# An antibody Fv against a CSD domain-containing protein

The target, a CSD domain-containing protein from Nitrobacteraceae: MYTGTLVKYLDKRGFGFIAIGAGTDDDRAFFVHISELQKAGVDIPRVGEEFLFDVAEREDGKTRAINLRAL

The starting Fv, with heavy chain (HC) and light chain (LC) each numbered sequentially: VH: QVQLQQSGAEVKKPGESLKISCKGSGYSFTYSSIGWVRQMPGKGLEWMGIIYIGKSNTRYSPSFQGQVTISADKSISTAYMQWSSLKASDTAMYYCARQDFVIDEEEESATLLKGFIWGQGTMVTVSS VL: DIQMTQSPSTLSASVGDRVTITCRASQSISNYLAWYQQKPGKAPKLLIYQASKLLSGVPSRFSGSESGTEFTLTISSLQPDDFATYYCQQTNKLPYTFGQGTKLEIK

Backbone model:
């Protein structure tokens, strides 16, 4: 369970990145698909929005944010 | 368009107070950091400190600890540097600078730039 | 604090020359080194981040490399616009210290 901030969102591609250390020196950021944002009630993603979330491994072994809850 | 706009040049006398500003626009100021750098006339660059805006967490270089105050007002996307009592040796150019995340769309990854994008600078002149 | 030792302090060169500027860190900084160009009266401009990655819009004649704690900025064919002062900065551990700078002058 992590808390993080949406720091980038690519409208054309339908994904973005949630950073757990936004405003700190922690540089970890996690891919998040628009569908996860929509499940959390966010139809129009905005940089700066905060979420609770889990990290899951994708089929290719890469990680992503899931189970988002808007804060 | 992302910009850091710093306040105008200052001419002050020793003992006076001063607060200079750095306003961010075109990005999420609140979830970023602002570093401050001094450049004395004809000299190199000196890291002064950084504020992590979201937590209002400030880190100073040891040589600047207690010499200046770094702060921010997130409601107006502005960071500040303050002196309570200026000295002639404070005469310098002062820059604010920010970091950003860099996206690799093909790899669907993001990394922190680990480099800084600078404001235009504020010249502070302190003389009798 | 991590010390950054930059050399040379001044470099005289002609248009078309290949020039090399070196920074050495007093301890490991991973690849967290940035290179900046500064012209008189202007703010520093980021050229290279993470030792070797070129910022978008920076000419490809600029490149960066690393070997252990030694970092190098190379300009492959010097242009008139390149005469400036160059700084390295480590961005691994606070305080994010700078090298003392290299003034690149026309010969």
């Amino acid at each position: 369970m992590y808390t993080g901030t949406l720091v980038k969102y690519l409208d054309k591609r339908g994904f973005g990145f949630i950073a757990i250390g936004a405003g700190t020196d922690d540089d970890r950021a996690f891919f998040v698909h628009i569908s996860e944002l929509q499940k959390a009630g966010v139809d129009i993603p905005r940089v700066g929005e905060e979420f609770l979330f889990d990290v899951a491994e994708r089929e290719d072994g890469k990680t992503r944010a899931i189970n988002l809850r808007a804060l | 368009q992302v910009q850091l706009q710093q306040s105008g040049a200052e001419v002050k006398k020793p003992g006076e107070s001063l607060k200079i500003s750095c306003k961010g626009s075109g990005y999420s100021f609140t979830y970023s950091s602002i570093g401050w750098v001094r450049q004395m006339p004809g000299k190199g660059l000196e890291w002064m400190g950084i504020i992590y805006i979201g937590k209002s967490n400030t880190r100073y270089s040891p040589s600047f600890q207690g010499q200046v105050t770094i702060s921010a007002d997130k409601s107006i996307s502005t960071a500040y540097m303050q002196w309570s009592s200026l000295k002639a040796s404070d005469t310098a150019m002062y820059y604010c600078a920010r970091q950003d995340f860099v996206i690799d769309e093909e790899e669907e990854s993001a990394t922190l730039l680990k480099g800084f994008i600078w404001g235009q600078g504020t010249m502070v002149t302190v003389s009798s | 604090d991590i010390q950054m030792t930059q050399s040379p302090s001044t470099l005289s060169a002609s248009v078309g020359d290949r020039v090399t500027i070196t920074c050495r860190a007093s301890q490991s900084i991973s690849n967290y080194l940035a290179w900046y160009q500064q012209k008189p009266g202007k703010a520093p401009k980021l050229l290279i981040y993470q030792a070797s990655k070129l910022l978008s819009g920076v000419p490809s004649r600029f490149s960066g490399s690393e070997s252990g704690t030694e970092f190098t900025l190379t300009i492959s064919s010097l242009q008139p616009d390149d005469f400036a002062t160059y700084y390295c900065q480590q961005t691994n551990k606070l305080p994010y210290t700078f090298g003392q700078g290299t003034k690149l002058e026309i010969k």

All complexes here are computer models, and every outcome is a prediction rather than a measurement.

## CDR-H1 and CDR-H3

What happens if the HC takes S to R at position 32, E to L at 108 and S to T at 109? HC S32 has no steady contact, HC E108 meets target F31 and forms a salt bridge with R58, and HC S109 grazes target F17.

This step is expected to enhance affinity and becomes the best design so far. HC L108 lies against target F15 and F31, with a backbone hydrogen bond to R58. HC T109 reaches target K62, and HC R32 brushes target G21. Covering the aromatic rings may help, though no mutation is isolated.

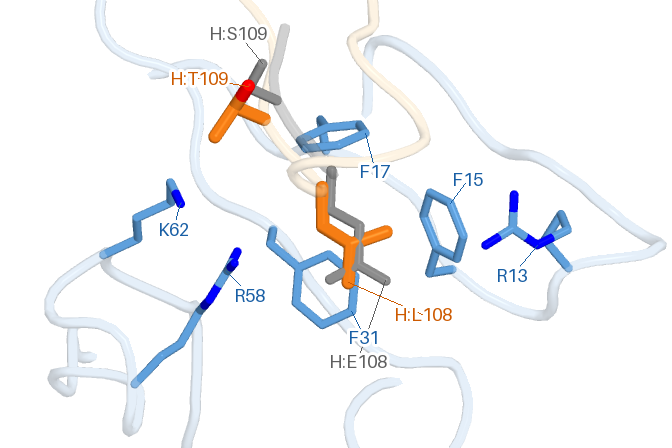
HC E to L at 108 and S to T at 109 near target F15, F31, R58 and K62, with old side chains gray, new ones orange and target residues blue. Each close-up shows one of several predicted models, with close polar atoms joined by dashes; a bond that most other predictions lack is treated as absent in the text.

How do HC R to E at 32, F to L at 101 and L to D at 108 fare? HC R32 skims target G21, HC F101 rests on target V7, A19 and A29, and HC L108 covers target F15 and F31.

The variant scores far below the best design so far. It has no reliable modeled placement, so contacts cannot explain why.

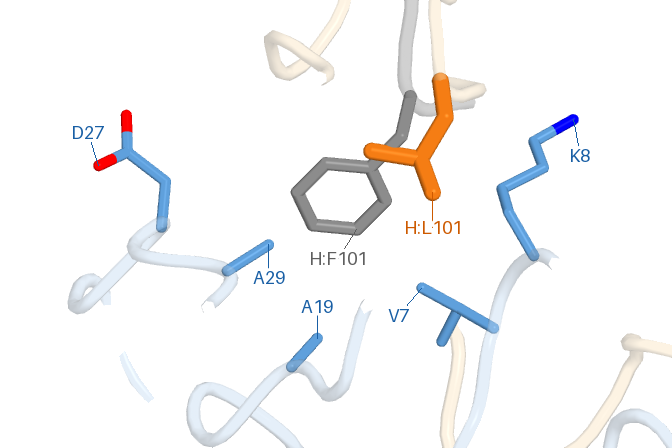
HC F to L at 101, laid onto the earlier pose, near target V7, A19 and A29.

What about HC Y to R at 27, R to K at 32 and L to M at 108? These positions touch target V47, G21 and the F15/F31 pair, respectively.

The step is predicted to be harmless but no improvement, and is set aside. HC R27 and K32 have no steady partners, while HC M108 keeps both rings and the backbone bond to target R58. Flexible, nonpolar methionine seems a fair substitute for leucine.

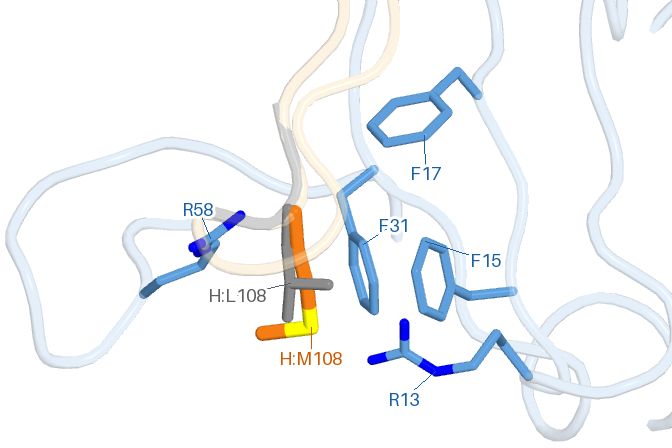
HC L to M at 108 near target F15, F31 and R58.

What follows from HC R to L at 32, F to L at 101 and L to W at 108? The old residues again meet target G21, the V7/A19/A29 patch and the F15/F31 pair.

A large drop in affinity is expected. The binder shifts, HC L101 retains only target V7, and HC W108 loses target F15. Leucine may be too small for the patch, although tryptophan could also drive the shift.

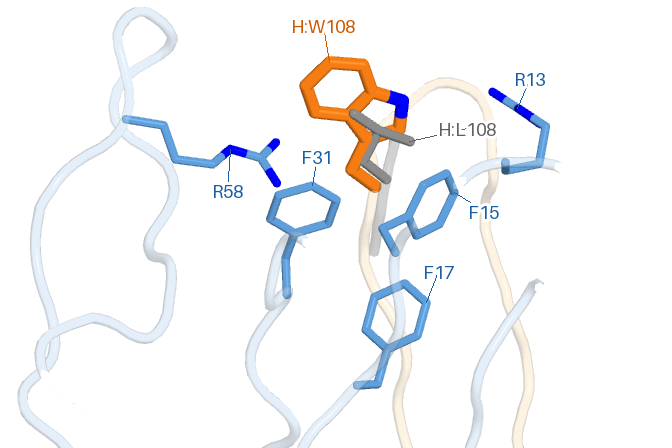
HC L to W at 108 near target F15, F31 and R58.

How does the loop respond to HC D to E at 100, I to A at 103 and T to S at 109? HC D100 forms a salt bridge with target K8, HC I103 touches target K8 and F17, and HC T109 meets target K62.

The step is predicted to be harmful. HC E100 loses the bridge despite keeping its charge, and HC S109 leaves target K62. HC A103 keeps its partners but probably covers them less fully.

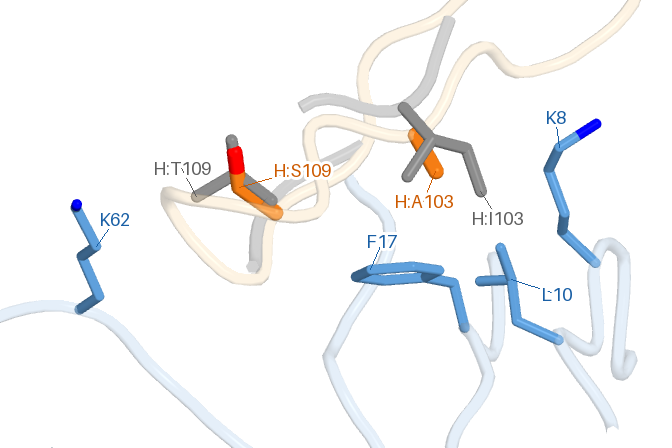
HC I to A at 103 and T to S at 109 near target K8, F17 and K62.

## CDR-H3 and its neighboring loops

What comes of HC L to E at 108 with LC Y to R at 32? HC L108 covers target F15 and F31, while LC Y32 has no steady contact.

The pair scores above the best design so far and replaces it. HC E108 gives up target F15 but regains the R58 salt bridge. LC R32 just reaches target D27, and LC L94 now meets target D25. A positive charge may suit this acidic loop, though the two mutations share the credit.

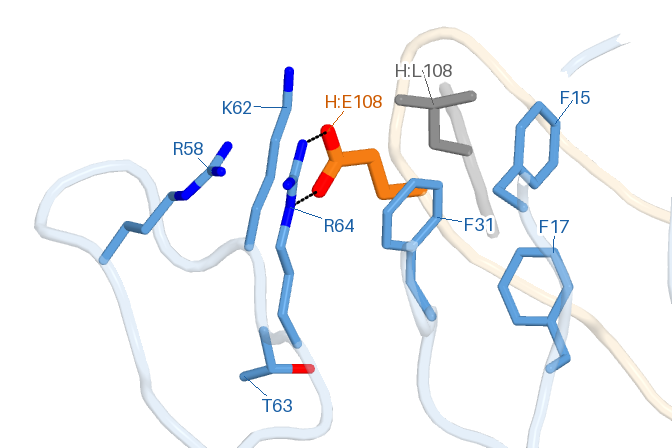
HC L to E at 108 near target F15, F31 and R58.

What if the HC takes R to S at 32, Y to I at 52 and I to D at 103? HC R32 sits near the like-charged target K8, HC Y52 lies on target G23 and T24, and HC I103 touches target K8 and F17.

Predicted affinity falls sharply. The model cannot place the binder with confidence, so any cause is conjecture, but a charge against target F17 could be costly.

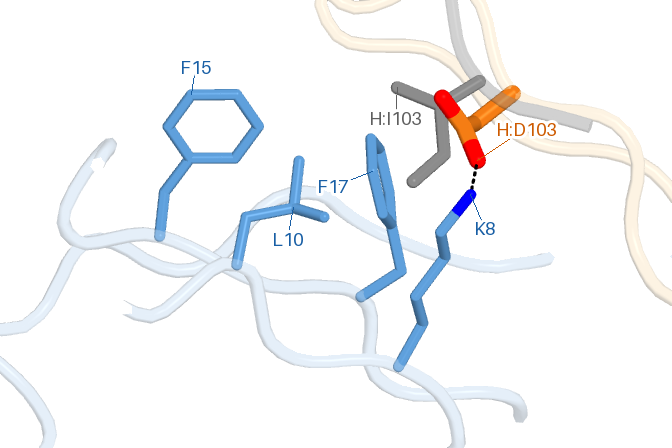
HC I to D at 103 near target K8, L10 and F17.

How do HC Y to Q at 27, Y to T at 52 and A to I at 110 compare? HC Y27 now has no steady partner, HC Y52 covers target G23 and T24, and HC A110 touches target F17.

They are predicted to be very harmful. HC T52 hydrogen-bonds to the target G23 backbone, and HC I110 reaches target K8, F17 and A29. However, HC F101 loses target K8 and A29, and the HC D100 bridge breaks. Isoleucine may be crowding its neighbors out.

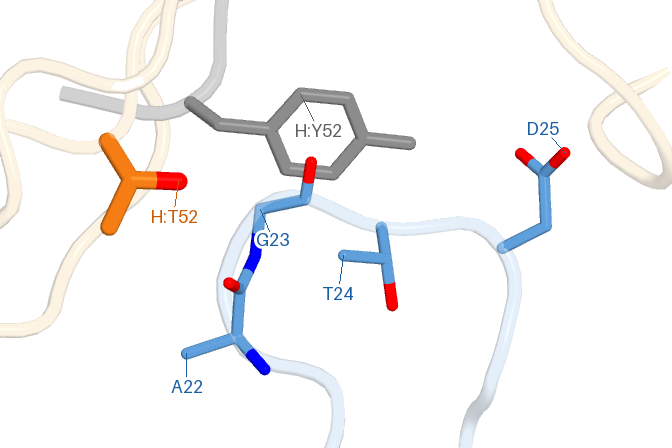
HC Y to T at 52 near target G23 and T24.

What is the effect of HC Y to E at 31, F to H at 101 and E to Q at 108? HC Y31 touches target T5 and G48, HC F101 spans target V7, K8, A19 and A29, and HC E108 meets target F31 and R58.

This step is expected to reduce affinity greatly, and no dependable complex emerges. Losing two large hydrophobic rings and a salt bridge together is a plausible cause.

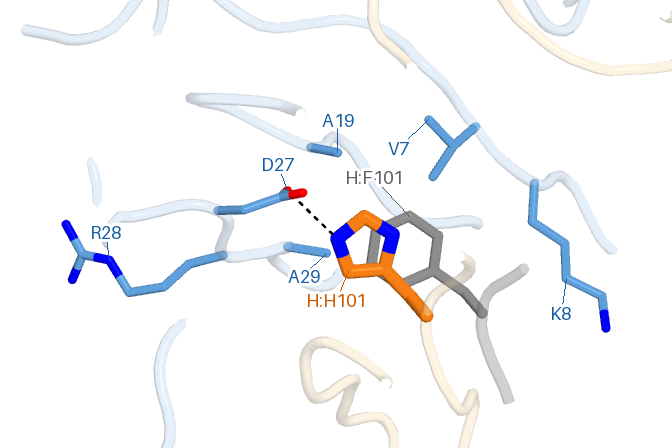
HC F to H at 101 near target V7, K8, A19 and A29.

What do HC Y to L at 52, F to L at 101 and L to I at 112 do? The old residues contact target G23 and T24, the patch around V7, and D27, respectively.

The result scores far below the best design so far. The binder moves, HC L52 meets target A22 instead, and HC I112 adds target R28. HC L101 only skims the patch, again suggesting that leucine cannot fill it.

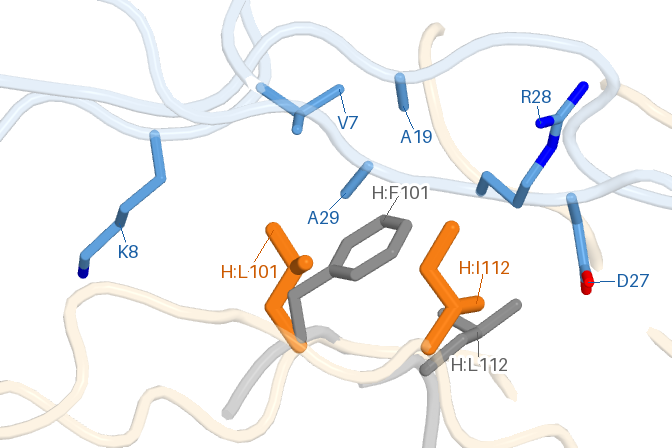
HC F to L at 101 and L to I at 112 near target V7, D27, R28 and A29.

## CDR-L3 and the flanking HC positions

What changes with LC N to Y at 92 and L to Y at 94? LC N92 has no steady partner, and LC L94 touches target D25.

Predicted affinity is about the same, and neither mutation is kept. LC Y92 grazes target D25, while LC Y94 rests on it and adds a backbone hydrogen bond. The extra contacts bring no evident gain.

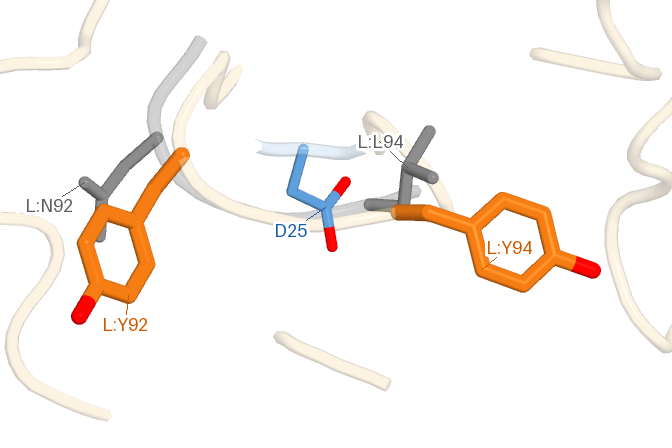
LC N to Y at 92 and L to Y at 94 near target D25.

Where do HC Y to G at 27, Y to H at 31 and Y to K at 52 lead? HC Y27 lacks a steady contact, HC Y31 meets target T5 and G48, and HC Y52 covers target G23 and T24.

The step is expected to reduce affinity. HC G27 brushes target V47, HC H31 touches target T5, V7, A19 and A22, and HC K52 only grazes target T24. Tyrosine's flat ring may fit the glycine-containing loop better than lysine does.

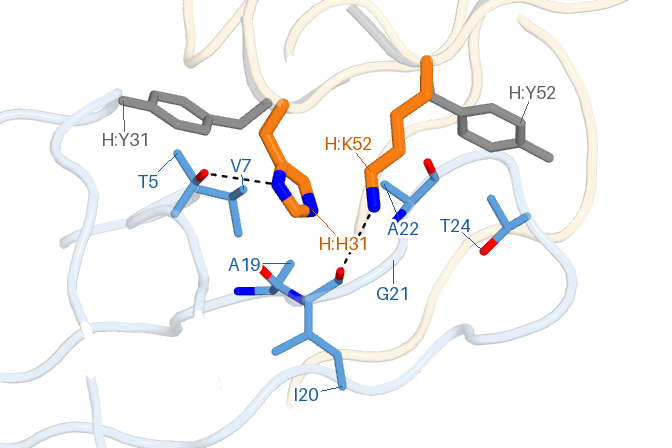
HC Y to H at 31 and Y to K at 52 near target T5, V7, A22 and T24, with the old binder laid onto the new pose.

How about HC R to E at 32 with A to L at 110? HC R32 is near target K8, and HC A110 touches target F17.

The pair is predicted to be harmful. HC E32 finds no steady partner. HC L110 adds target A29, while HC F101 loses target A19 and A29. As with isoleucine, bulk at HC 110 seems to displace that ring.

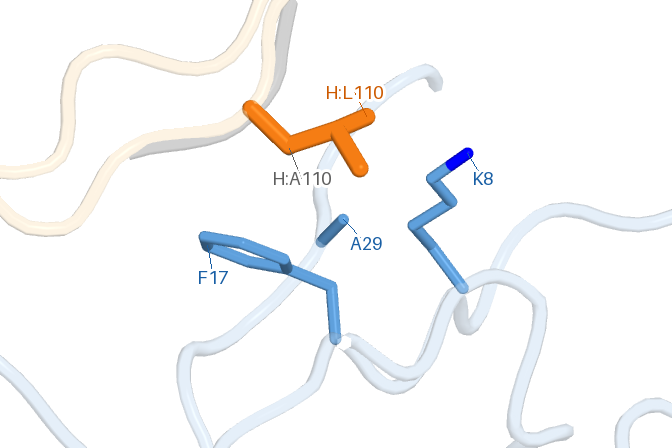
HC A to L at 110 near target K8, F17 and A29.

What results from HC Y to R at 27 and T to N at 109? HC Y27 has no steady contact, and HC T109 now only brushes target F17.

The variant scores far lower. Both positions keep much the same contacts, yet the binder shifts and HC D100 and F101 lose target K8. The mutated residues' own contacts do not explain this.

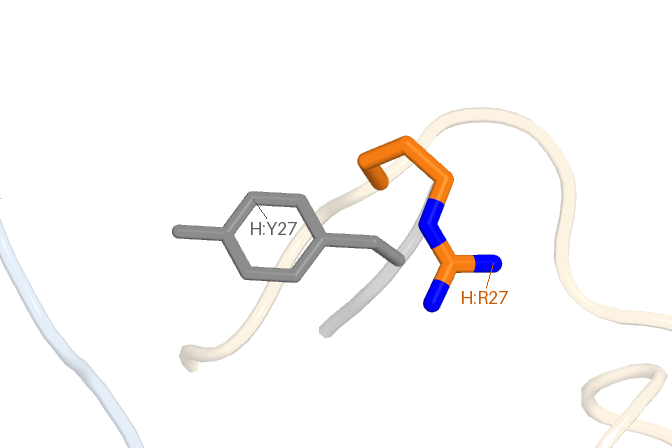
HC Y to R at 27, with the old binder laid onto the new pose and no target residue near enough to draw.

## The target's strands and acidic loop

What happens with HC F to W at 101, I to V at 103 and E to L at 108? HC F101 spans target V7, K8, A19 and A29, HC I103 touches target K8 and F17, and HC E108 meets target F31 and R58.

This step is expected to enhance affinity and becomes the best design so far. HC W101 keeps the whole patch and adds target D27, HC V103 adds target L10, and HC L108 regains target F15. Broader nonpolar coverage apparently outweighs the lost salt bridges to target K8 and R58.

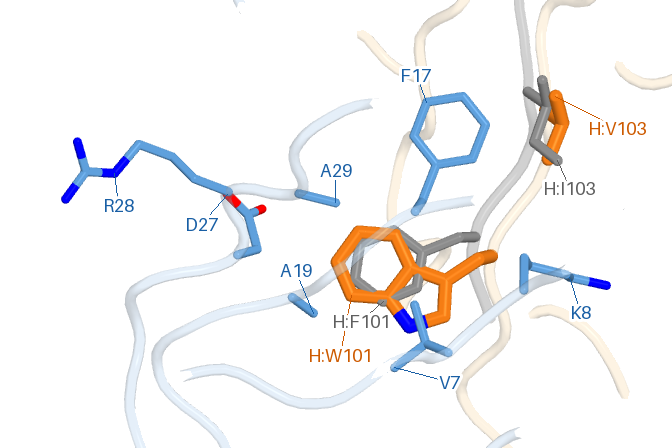
HC F to W at 101 and I to V at 103 near target V7, K8, F17, D27 and A29.

And HC Y to L at 52 and W to Q at 101, with LC Y to N at 96? HC Y52 touches target G23, HC W101 covers the patch, and LC Y96 hydrogen-bonds to target D25.

A steep loss of affinity is predicted. HC Q101 keeps only target V7 and K8, despite a backbone hydrogen bond to the latter. HC L52 moves to target A22, and LC N96 loses target D25. The smaller side chains probably cannot reach what the rings did.

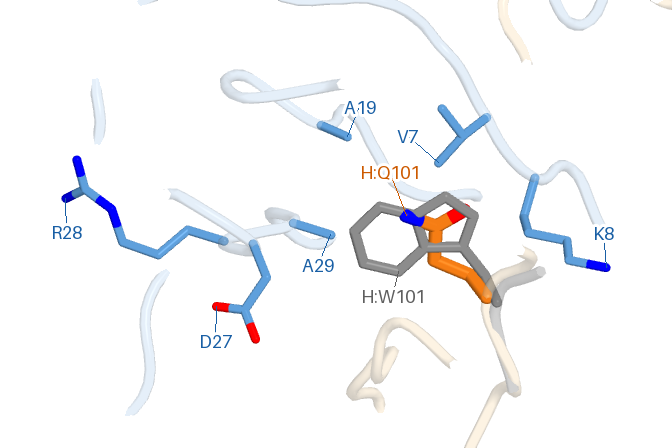
HC W to Q at 101 near target V7, K8, A19 and A29.

## What the target wants

The best design overall carries HC R32, W101, V103, L108 and T109 with LC R32. It scores far above the start, with a confidently modeled interface.

Its sequence is: VH: QVQLQQSGAEVKKPGESLKISCKGSGYSFTYRSIGWVRQMPGKGLEWMGIIYIGKSNTRYSPSFQGQVTISADKSISTAYMQWSSLKASDTAMYYCARQDWVVDEEELTATLLKGFIWGQGTMVTVSS VL: DIQMTQSPSTLSASVGDRVTITCRASQSISNRLAWYQQKPGKAPKLLIYQASKLLSGVPSRFSGSESGTEFTLTISSLQPDDFATYYCQQTNKLPYTFGQGTKLEIK

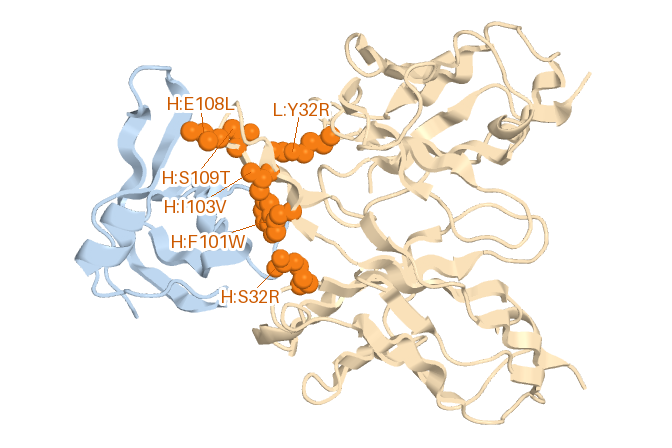
The final complex, with the target pale blue, the binder pale orange and side chains that differ from the start as orange spheres.

The predictions favor a CDR-H3 that covers the target's strands with nonpolar side chains, although mutations always come in groups, so each preference is an inference. HC 101 wants a large hydrophobic ring, F or W, over target V7, A19 and A29. HC 103 suits V or I against target F17, and HC 110 does best as a small alanine. HC 108 accepts L or M on target F15 and F31, or E paired with R58.

Around this core, the favored design matches charges: HC E105 with target R13, HC E107 with target K62, HC K55 with target E50, and HC K114 and LC R32 with target D27. It also keeps tyrosines at HC 31, HC 52 and LC 96, against target G48, G23 and D25, respectively.

The predictions argue against L, H or Q at HC 101, A or D at HC 103, added bulk at HC 110, and replacing HC Y52, since every variant with one of these scores lower.